The target was shikimate kinase from an Acidobacteriota bacterium: MTTTKLYLVGFMAAGKSTLAHALASTLRWNAVDTDALVEERQGASIAEIFATHGEAAFRAAERTALEELAPRQQLVVATGGGLYVDPENRALIDRDGVAIWLDVSLKRIIERLPRDGRRPLAADRVGLERLYEARKSAYRQAHLRLDADAAGPDELVERVHEWLGRQPQTK

The starting nanobody, numbered sequentially, was: EVQLVESGGGQVETGGSLRLSCQASGSFFSTYDNAWFRQRPGKEREFVATIKPIDGSTTYGSSVKGRFTISRDNAKSTVYLQMNSLKPEDTAVYYCYALFEELQSWGQGTQVTVSS

The two are predicted to dock like this:
């Protein structure tokens, strides 16, 4: 198998960074988080970039970070939740490595969030559900889906290793 | 869409302290990046502080680092800016900001005036 780069895609709070570190450890590779890389290169938080320069500037910085990773090898990349939604970013990822969707149900994602004071209103939950479903269509285009509702990082790591071992050599 | 309302602004002497509050309404407050910006007289709006969701990590503008503290109370859906050791150059309109994915919200602003 000649795969040298894995990209973890999925909704926010799905556990991509945790899984990226676990996978990189077992592969003896490095883990990189695209949101962290953008912040490092820009010298600013994502919120500061959005507020000062707008979404288009953030998406451009995100694309640049993705392109910076292209010559690097032996990486597990945790991607920001919106990165794989852009078809050009998907094309770059698909050419450069393997995309793995960390599929966590919205119910489990909500359970992972810090508790707000009162229970969310029904309208608030509907809005989050719409965003989740809208992004899911992009994540489905990943090469591998990991159903992670009940599985911990160790089990997910084993599933990835098994899948990689089954793949024929690619060009 | 989240609505943001700032409060706690006012007039204070040099060396004094103020605590700004930003009350948020709407979806899942704990998922938002929150920030404070300010606009000094005759200047462009500038970054003051940010706090990330989940892990609570913070970043500060260089002119306020060590004097200002951003914090968040998820139970009250409120972001705070504790401003200590205030200087006349801290006089500005302070704006609360929230980011959720691509969705941005700004508060109306609250005036802080630091007198000599």
């Amino acid at each position: 198998m000649t795969t040298t780069k894995l990209y973890l895609v999925g909704f926010m709070a799905a556990g991509k960074s945790t899984l990226a570190h676990a996978l990189a450890s077992t592969l003896r590779w490095n883990a990189v988080d695209t949101d962290a890389l953008v912040e490092e290169r820009q010298g600013a938080s994502i919120a500061e970039i959005f507020a000062t320069h707008g979404e288009a500037a953030f998406r451009a910085a995100e694309r640049t970070a993705l392109e910076e990773l292209a010559p690097r090898q032996q990486l597990v990349v945790a991607t920001g939740g919106g990165l794989y939604v852009d078809p050009e970013n998907r094309a770059l990822i698909d050419r450069d490595g393997v995309a793995i969707w960390l599929d966590v149900s919205l119910k489990r994602i909500i359970e992972r969030l810090p508790r707000d004071g009162r229970r969310p209103l029904a309208a608030d939950r509907v809005g989050l559900e719409r965003l989740y479903e809208a992004r899911k269509s992009a994540y489905r285009q990943a090469h591998l889906r990991l159903d992670a509702d009940a599985a911990g990082p160790d089990e997910l790591v084993e599933r990835v290793h098994e899948w990689l071992g089954r793949q024929p050599q690619t060009k | 869409e989240v609505q943001l309302v700032e409060s706690g602004g006012g007039q204070v002497e040099t060396g004094g302290s103020l605590r700004l509050s930003c009350q948020a309404s709407g979806s899942f407050f704990s998922t938002y990046d929150n920030a404070w910006f300010r606009q000094r007289p005759g200047k462009e709006r500038e970054f003051v502080a940010t706090i990330k969701p989940i892990d609570g990590s913070t970043t500060y503008g260089s002119s306020v680092k060590g004097r200002f503290t951003i914090s968040r109370d998820n139970a009250k859906s409120t972001v705070y800016l504790q401003m200590n050791s205030l200087k006349p150059e801290d006089t500005a309109v302070y704006y609360c900001y929230a980011l959720f994915e691509e969705l941005q919200s700004w508060g109306q602003g609250t005036q802080v005036t630091v007198s000599s």

All structures and binding changes were predicted by computer, not measured in the lab.

## Mutant 1

Introduced into the starting nanobody, our first parent, p.Phe28Arg, p.Ile54Met and p.Leu99Phe produced a large loss in predicted binding. In CDR1, Phe28 had nestled against target Ile110, Pro120, Arg125 and Leu128. Arginine instead hydrogen-bonded to the Ile110 backbone and sat near target Arg115, and the pose shifted. Trading nonpolar packing for charge repulsion probably contributed.

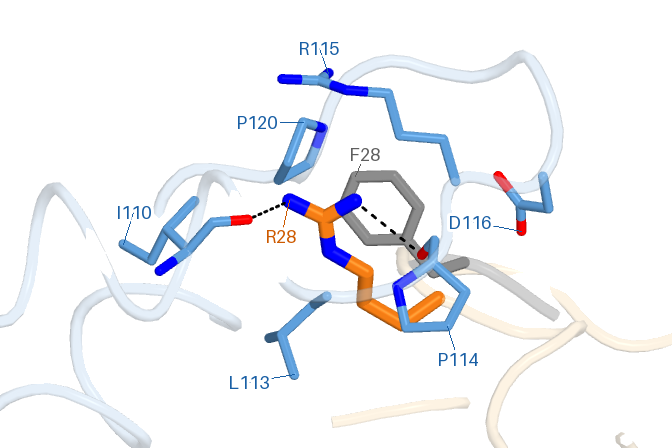
p.Phe28Arg near target Ile110 and Arg115, with the old binder overlaid on the new pose (old side chain gray, new orange, target blue). Dashes in these pictures mark polar contacts in a single prediction; the description keeps to bonds found in a majority of the models.

## Mutant 2

The model suggested that p.Ser27His with p.Tyr97Val left affinity far lower. Binder Ser27 had bonded to target Asp124, while Tyr97 in CDR3 had covered target Ala47 and Ala51. The mutant could not be placed reliably, so its contacts were unknown.

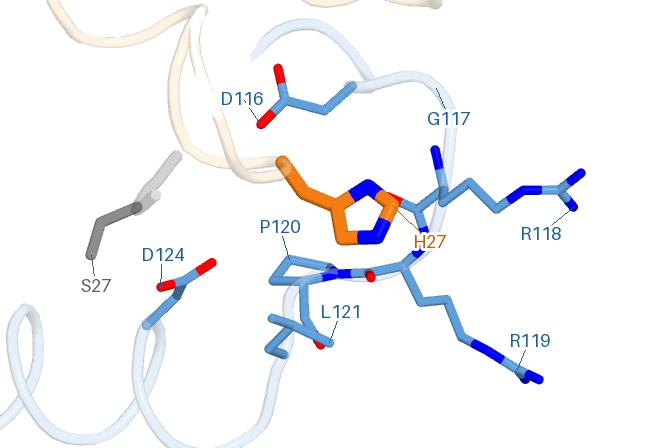
p.Ser27His, overlaid on the parent's pose, near target Pro120 and Asp124.

## Mutant 3

Under p.Ser30Arg, p.Tyr97Phe and p.Gln104Leu, predicted binding was worse. Arg30 gained a salt bridge to target Asp116, but Phe97, lacking a hydroxyl, lost the hydrogen bond to target Ala51's backbone, and Leu104 only grazed target Phe50. The added charge pair apparently could not compensate.

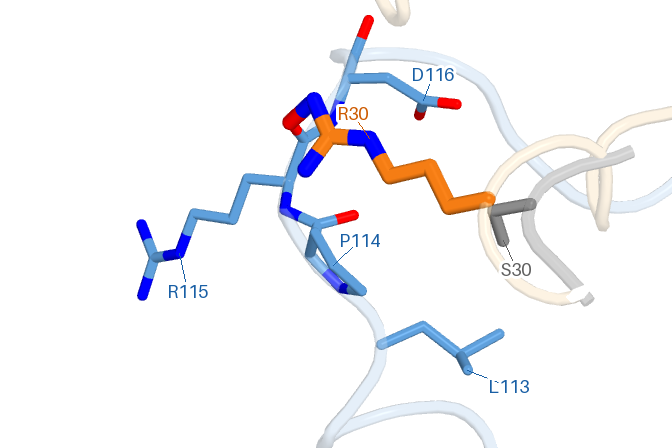
p.Ser30Arg beside target Pro114, Arg115 and Asp116.

## Mutant 4

Once p.Tyr97Phe and p.Phe100Val were made, recognition was expected to deteriorate. The bond to target Ala51 disappeared again, and the smaller Val100 kept target Met12 but no longer reached Leu128 or Leu131. Either loss could have mattered.

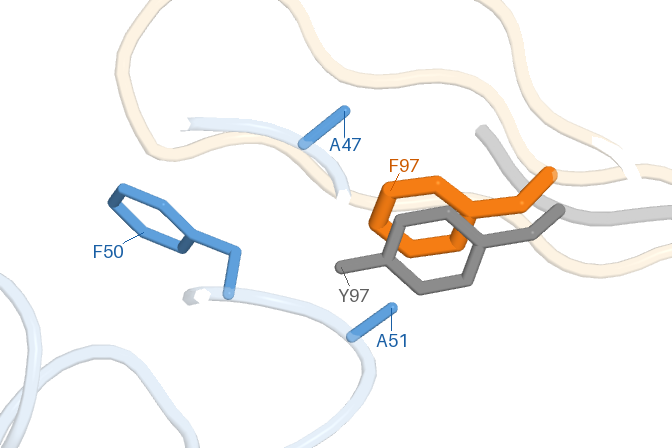
p.Tyr97Phe facing target Ala47, Phe50 and Ala51.

## Mutant 5

With p.Lys52Tyr and p.Phe100Lys, the modelled grip was much worse, and no dependable pose emerged. The swaps removed the lysine that had paired with target Glu39 and put a charge where a ring had met target Met12, Leu128 and Leu131. Both were plausibly costly.

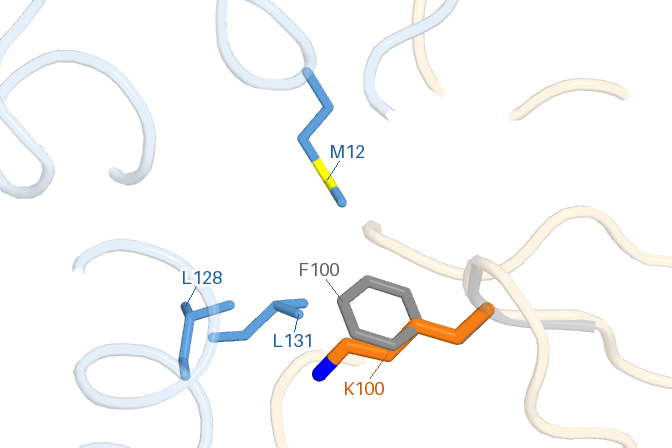
p.Phe100Lys with target Met12, Leu128 and Leu131.

## Mutant 6

Added to the parent, p.Gly26His, p.Ser30Ile and p.Glu102Tyr produced essentially no net change in predicted binding and were not kept. Tyr102 gave up a salt bridge to target Arg135 but removed a negative charge beside target Glu55. His26 and Ile30 found target Leu121 and Leu113, respectively, so gains and losses may have cancelled.

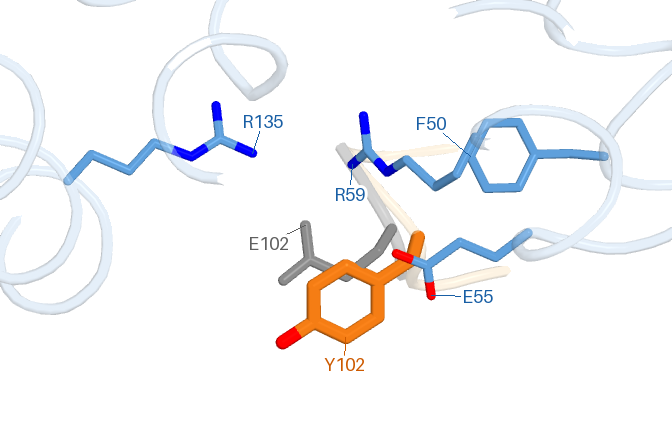
p.Glu102Tyr near target Glu55, Arg59 and Arg135.

## Mutant 7

The model put affinity far lower after p.Phe28Ile, p.Tyr97Asn and p.Leu99Phe. It offered no trustworthy pose, but the binder had lost packing rings at 28 and 97, and added bulk where Leu99 met target Ile46, Ala47 and Phe50.

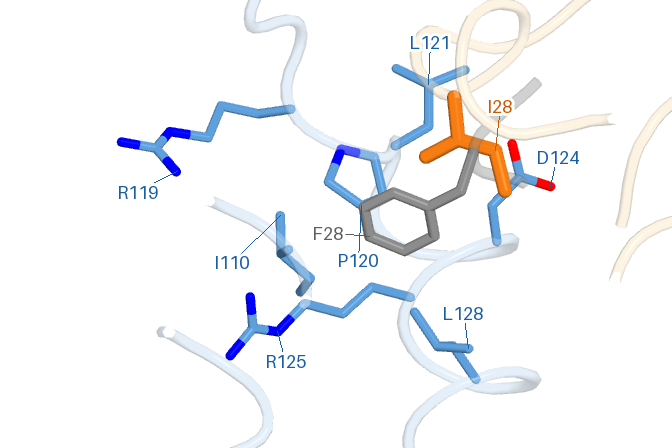
p.Phe28Ile among target Ile110, Pro120, Arg125 and Leu128.

## Mutant 8

Under p.Ile54Leu, p.Tyr97Arg and p.Phe100Asn, computed binding was far worse, and the placement was uncertain. Binder Ile54 had hardly touched the target, whereas Tyr97 and Phe100 had covered nonpolar surfaces that charged or polar replacements would probably suit poorly.

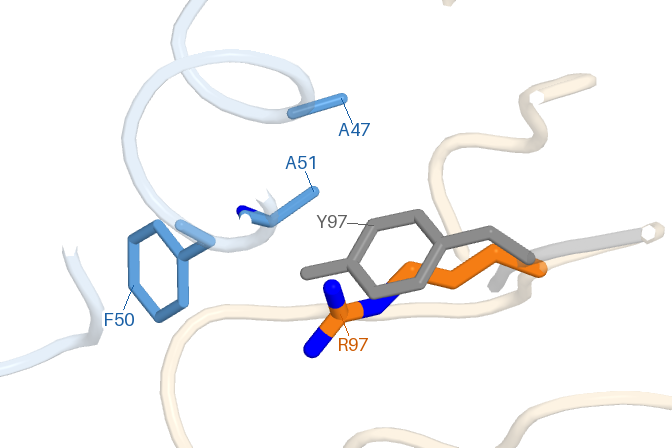
p.Tyr97Arg with target Ala47, Phe50 and Ala51.

## Mutant 9

When p.Gly26Asn and p.Phe28Tyr were made, predicted recognition improved. Tyr28 preserved phenylalanine's contacts, and both new side chains leaned on target Asp124. Binder Ser27 also gained a bond to target Leu121's backbone, though Ser30 lost its bond to target Pro114. Keeping the ring while extending contact seemed to suit this site, and the mutant became the parent.

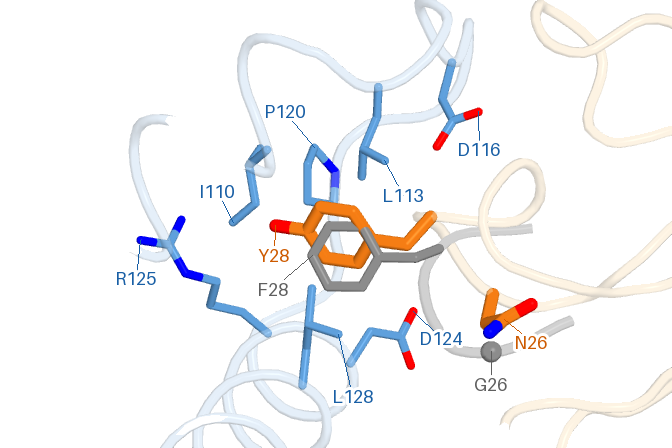
p.Phe28Tyr and p.Gly26Asn around target Ile110, Pro120 and Asp124.

## Mutant 10

With p.Thr50Tyr and p.Glu102Ala, the binder was predicted to grip far worse. Tyr50 pressed on target Ser45 and Ala47, which threonine had only brushed, and Ala102 lost the bridge to target Arg135. Mutant 6 had tolerated losing that bridge, so crowding at binder position 50 may have contributed.

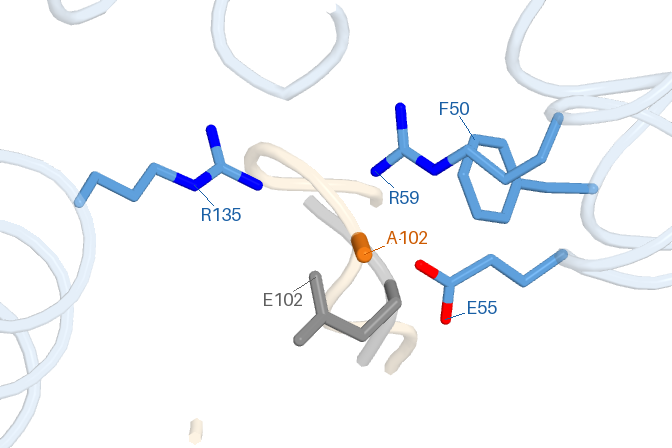
p.Glu102Ala near target Phe50, Glu55 and Arg135.

## Mutant 11

Introduced together, p.Thr31Asn and p.Asp33Glu left computed binding about level, and the parent stayed. Glu33 hydrogen-bonded to target Ser45 and the Ala47 backbone but approached the like-charged Glu39. Meanwhile, Asn31 lost threonine's packing on target Met12 and Leu113, and binder Ser27 lost hydrogen bonds, perhaps offsetting the gains.

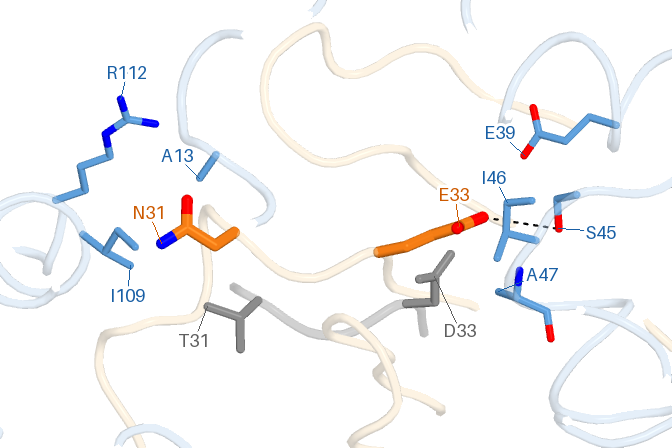
p.Asp33Glu and p.Thr31Asn with target Ala13, Glu39, Ser45 and Ala47.

## Mutant 12

The model suggested that p.Ser27Asn and p.Ile54Met lowered affinity. Asn27 bonded to the backbone of target Arg118 and Arg119 instead of holding Leu121 and Asp124, while Met54 lost contact with target Pro114. Serine's small size may have fitted this spot better.

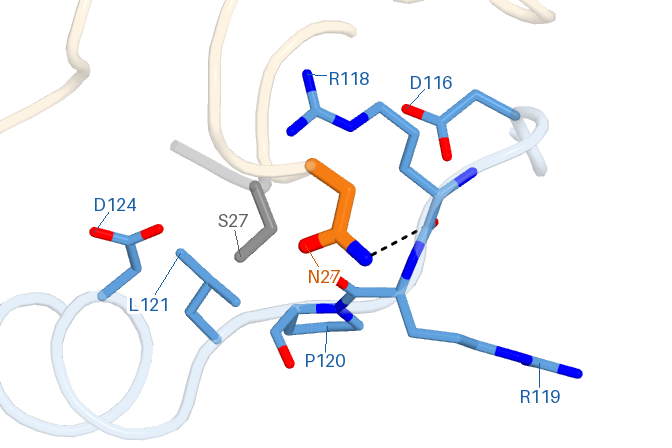
p.Ser27Asn beside target Arg118, Arg119 and Asp124.

## Mutant 13

Under p.Ser30Ala, p.Thr31Asn and p.Asn34Val, predicted binding was better, and all three swaps were carried forward. Ala30 still touched target Pro114, and Val34 made no lasting target contact. Unlike in mutant 11, Asn31 lay against target Leu113 and Pro114 and bonded to the latter's backbone, suggesting that its role depended on its neighbours.

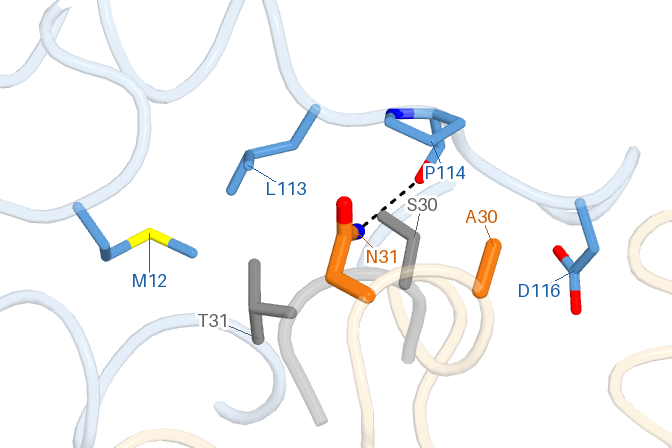
p.Thr31Asn and p.Ser30Ala beside target Leu113 and Pro114.

## Mutant 14

After p.Asp33Glu and p.Phe100Leu, recognition was expected to improve, making this the parent. Aspartate had merely rested on target Ala47, while the longer Glu33 bonded to its backbone and to Ser45, despite nearby Glu39. Leu100 retained target Met12 and Leu128, and binder Leu103 joined it on Leu128. New hydrogen bonds with preserved nonpolar packing plausibly explained the gain.

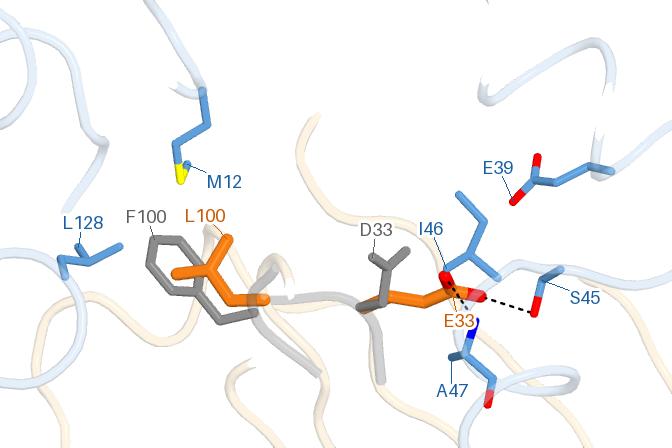
p.Asp33Glu and p.Phe100Leu with target Ser45, Ala47, Met12 and Leu128.

## Mutant 15

With p.Thr50Ser and p.Tyr97Leu, the modelled grip weakened sharply. Ser50 gained a hydrogen bond to target Ser45, but Leu97 lost target Ala51. This parent's Tyr97 no longer hydrogen-bonded there, hinting that the ring's coverage mattered in itself.

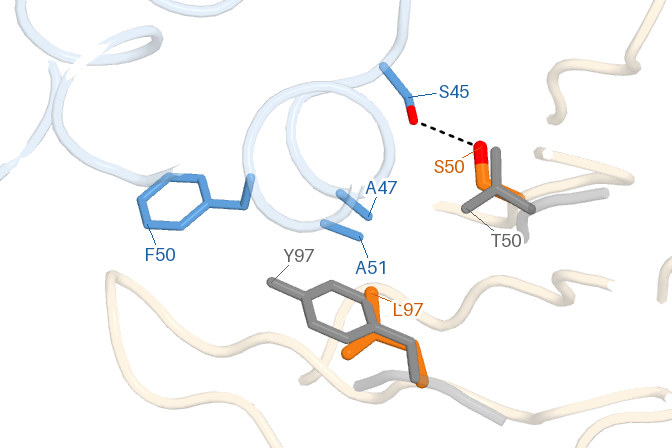
p.Tyr97Leu and p.Thr50Ser facing target Ser45, Ala47 and Ala51.

## Mutant 16

Placed in the parent, p.Lys52Tyr and p.Leu99Val produced a large predicted loss, with no reliable pose. As in mutant 5, the partner for target Glu39 was gone. The shorter valine may also have struggled to reach target Ile46, Ala47 and Phe50.

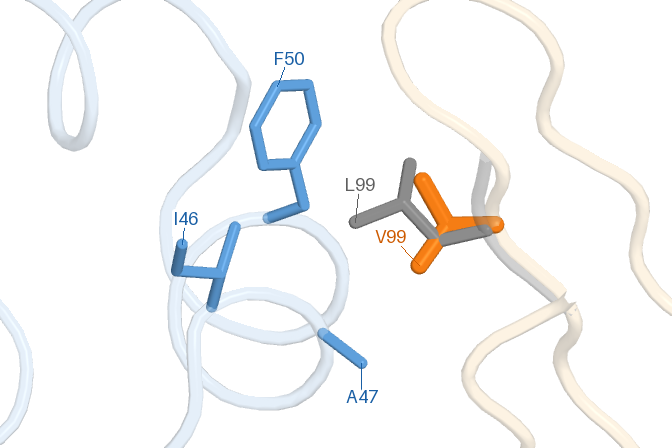
p.Leu99Val, overlaid on the parent's pose, near target Ile46, Ala47 and Phe50.

## Mutant 17

According to the model, p.Ser27His and p.Leu100Trp left affinity lower. His27 kept serine's hydrogen bonds and added packing, and Trp100 reached target Leu113. However, binder Asn26, Tyr28 and Leu103 lost contacts with target Arg118, Ile110 and Leu128, respectively. The extra bulk may have displaced its neighbours.

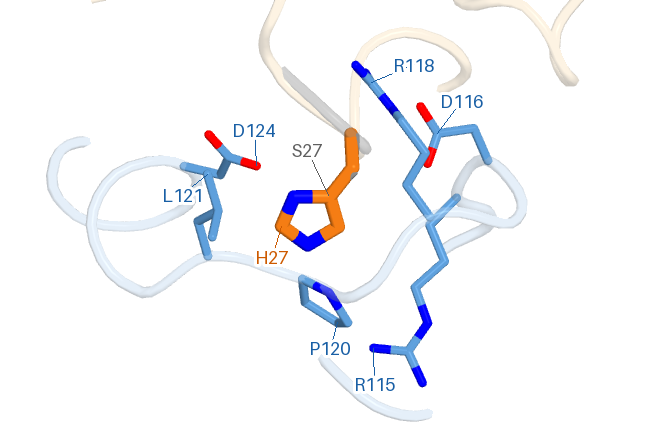
p.Ser27His among target Asp116, Pro120, Leu121 and Asp124.

## Mutant 18

Under p.Asn26Gly and p.Glu101Arg, predicted binding was far worse. Gly26 surrendered bonds to target Arg118 and Asp124. Arg101 paired with target Asp35 instead of Arg135 and left Leu131, while binder Leu100 lost target Leu128. The charge reversal may have unsettled CDR3, though neither swap was tested alone.

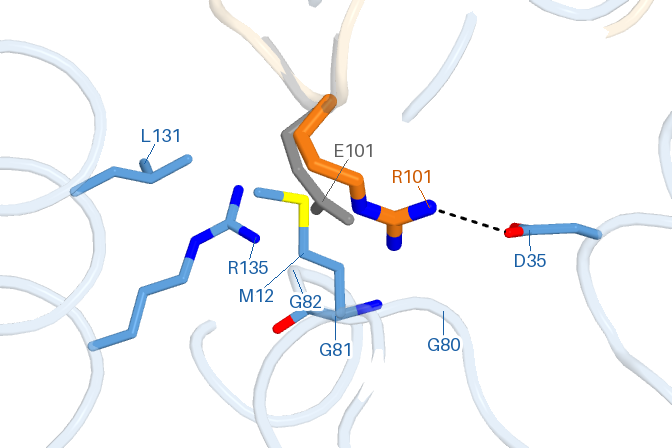
p.Glu101Arg near target Met12, Asp35 and Arg135.

## What the target wanted

The best design was mutant 14, predicted to bind far better than the start: EVQLVESGGGQVETGGSLRLSCQASNSYFANYEVAWFRQRPGKEREFVATIKPIDGSTTYGSSVKGRFTISRDNAKSTVYLQMNSLKPEDTAVYYCYALLEELQSWGQGTQVTVSS

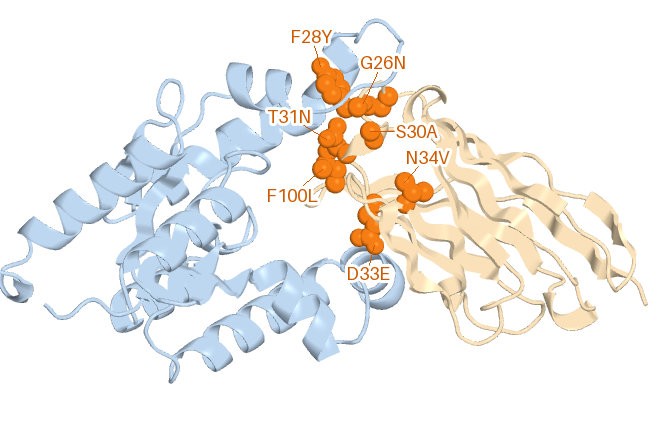
The final complex, with the target pale blue, the binder pale orange and side chains changed from the start as orange spheres.

It carried p.Gly26Asn, p.Phe28Tyr, p.Ser30Ala, p.Thr31Asn, p.Asp33Glu, p.Asn34Val and p.Phe100Leu. Because swaps always came in groups, each position's preference remained an inference.

In CDR1, the predictions favored an aromatic ring at 28 against target Ile110 and Pro120, with compact polar residues at 26, 27 and 31 bonding along the target from Pro114 to Asp124. Across target Glu39 to Ala51, they favored binder Glu33 for hydrogen bonds, Lys52 for a salt bridge, and Tyr97 and Leu99 for packing. They also favored leucine or phenylalanine at binder position 100 against target Met12 and Leu128, and an acid at 101 facing target Arg135.

The predictions went against mutants that put positive charge at binder positions 28, 100 or 101, enlarged Ser27, or replaced Thr50, Lys52, Tyr97 or Leu99. Added contacts seemed most useful when the existing nonpolar anchors stayed in place.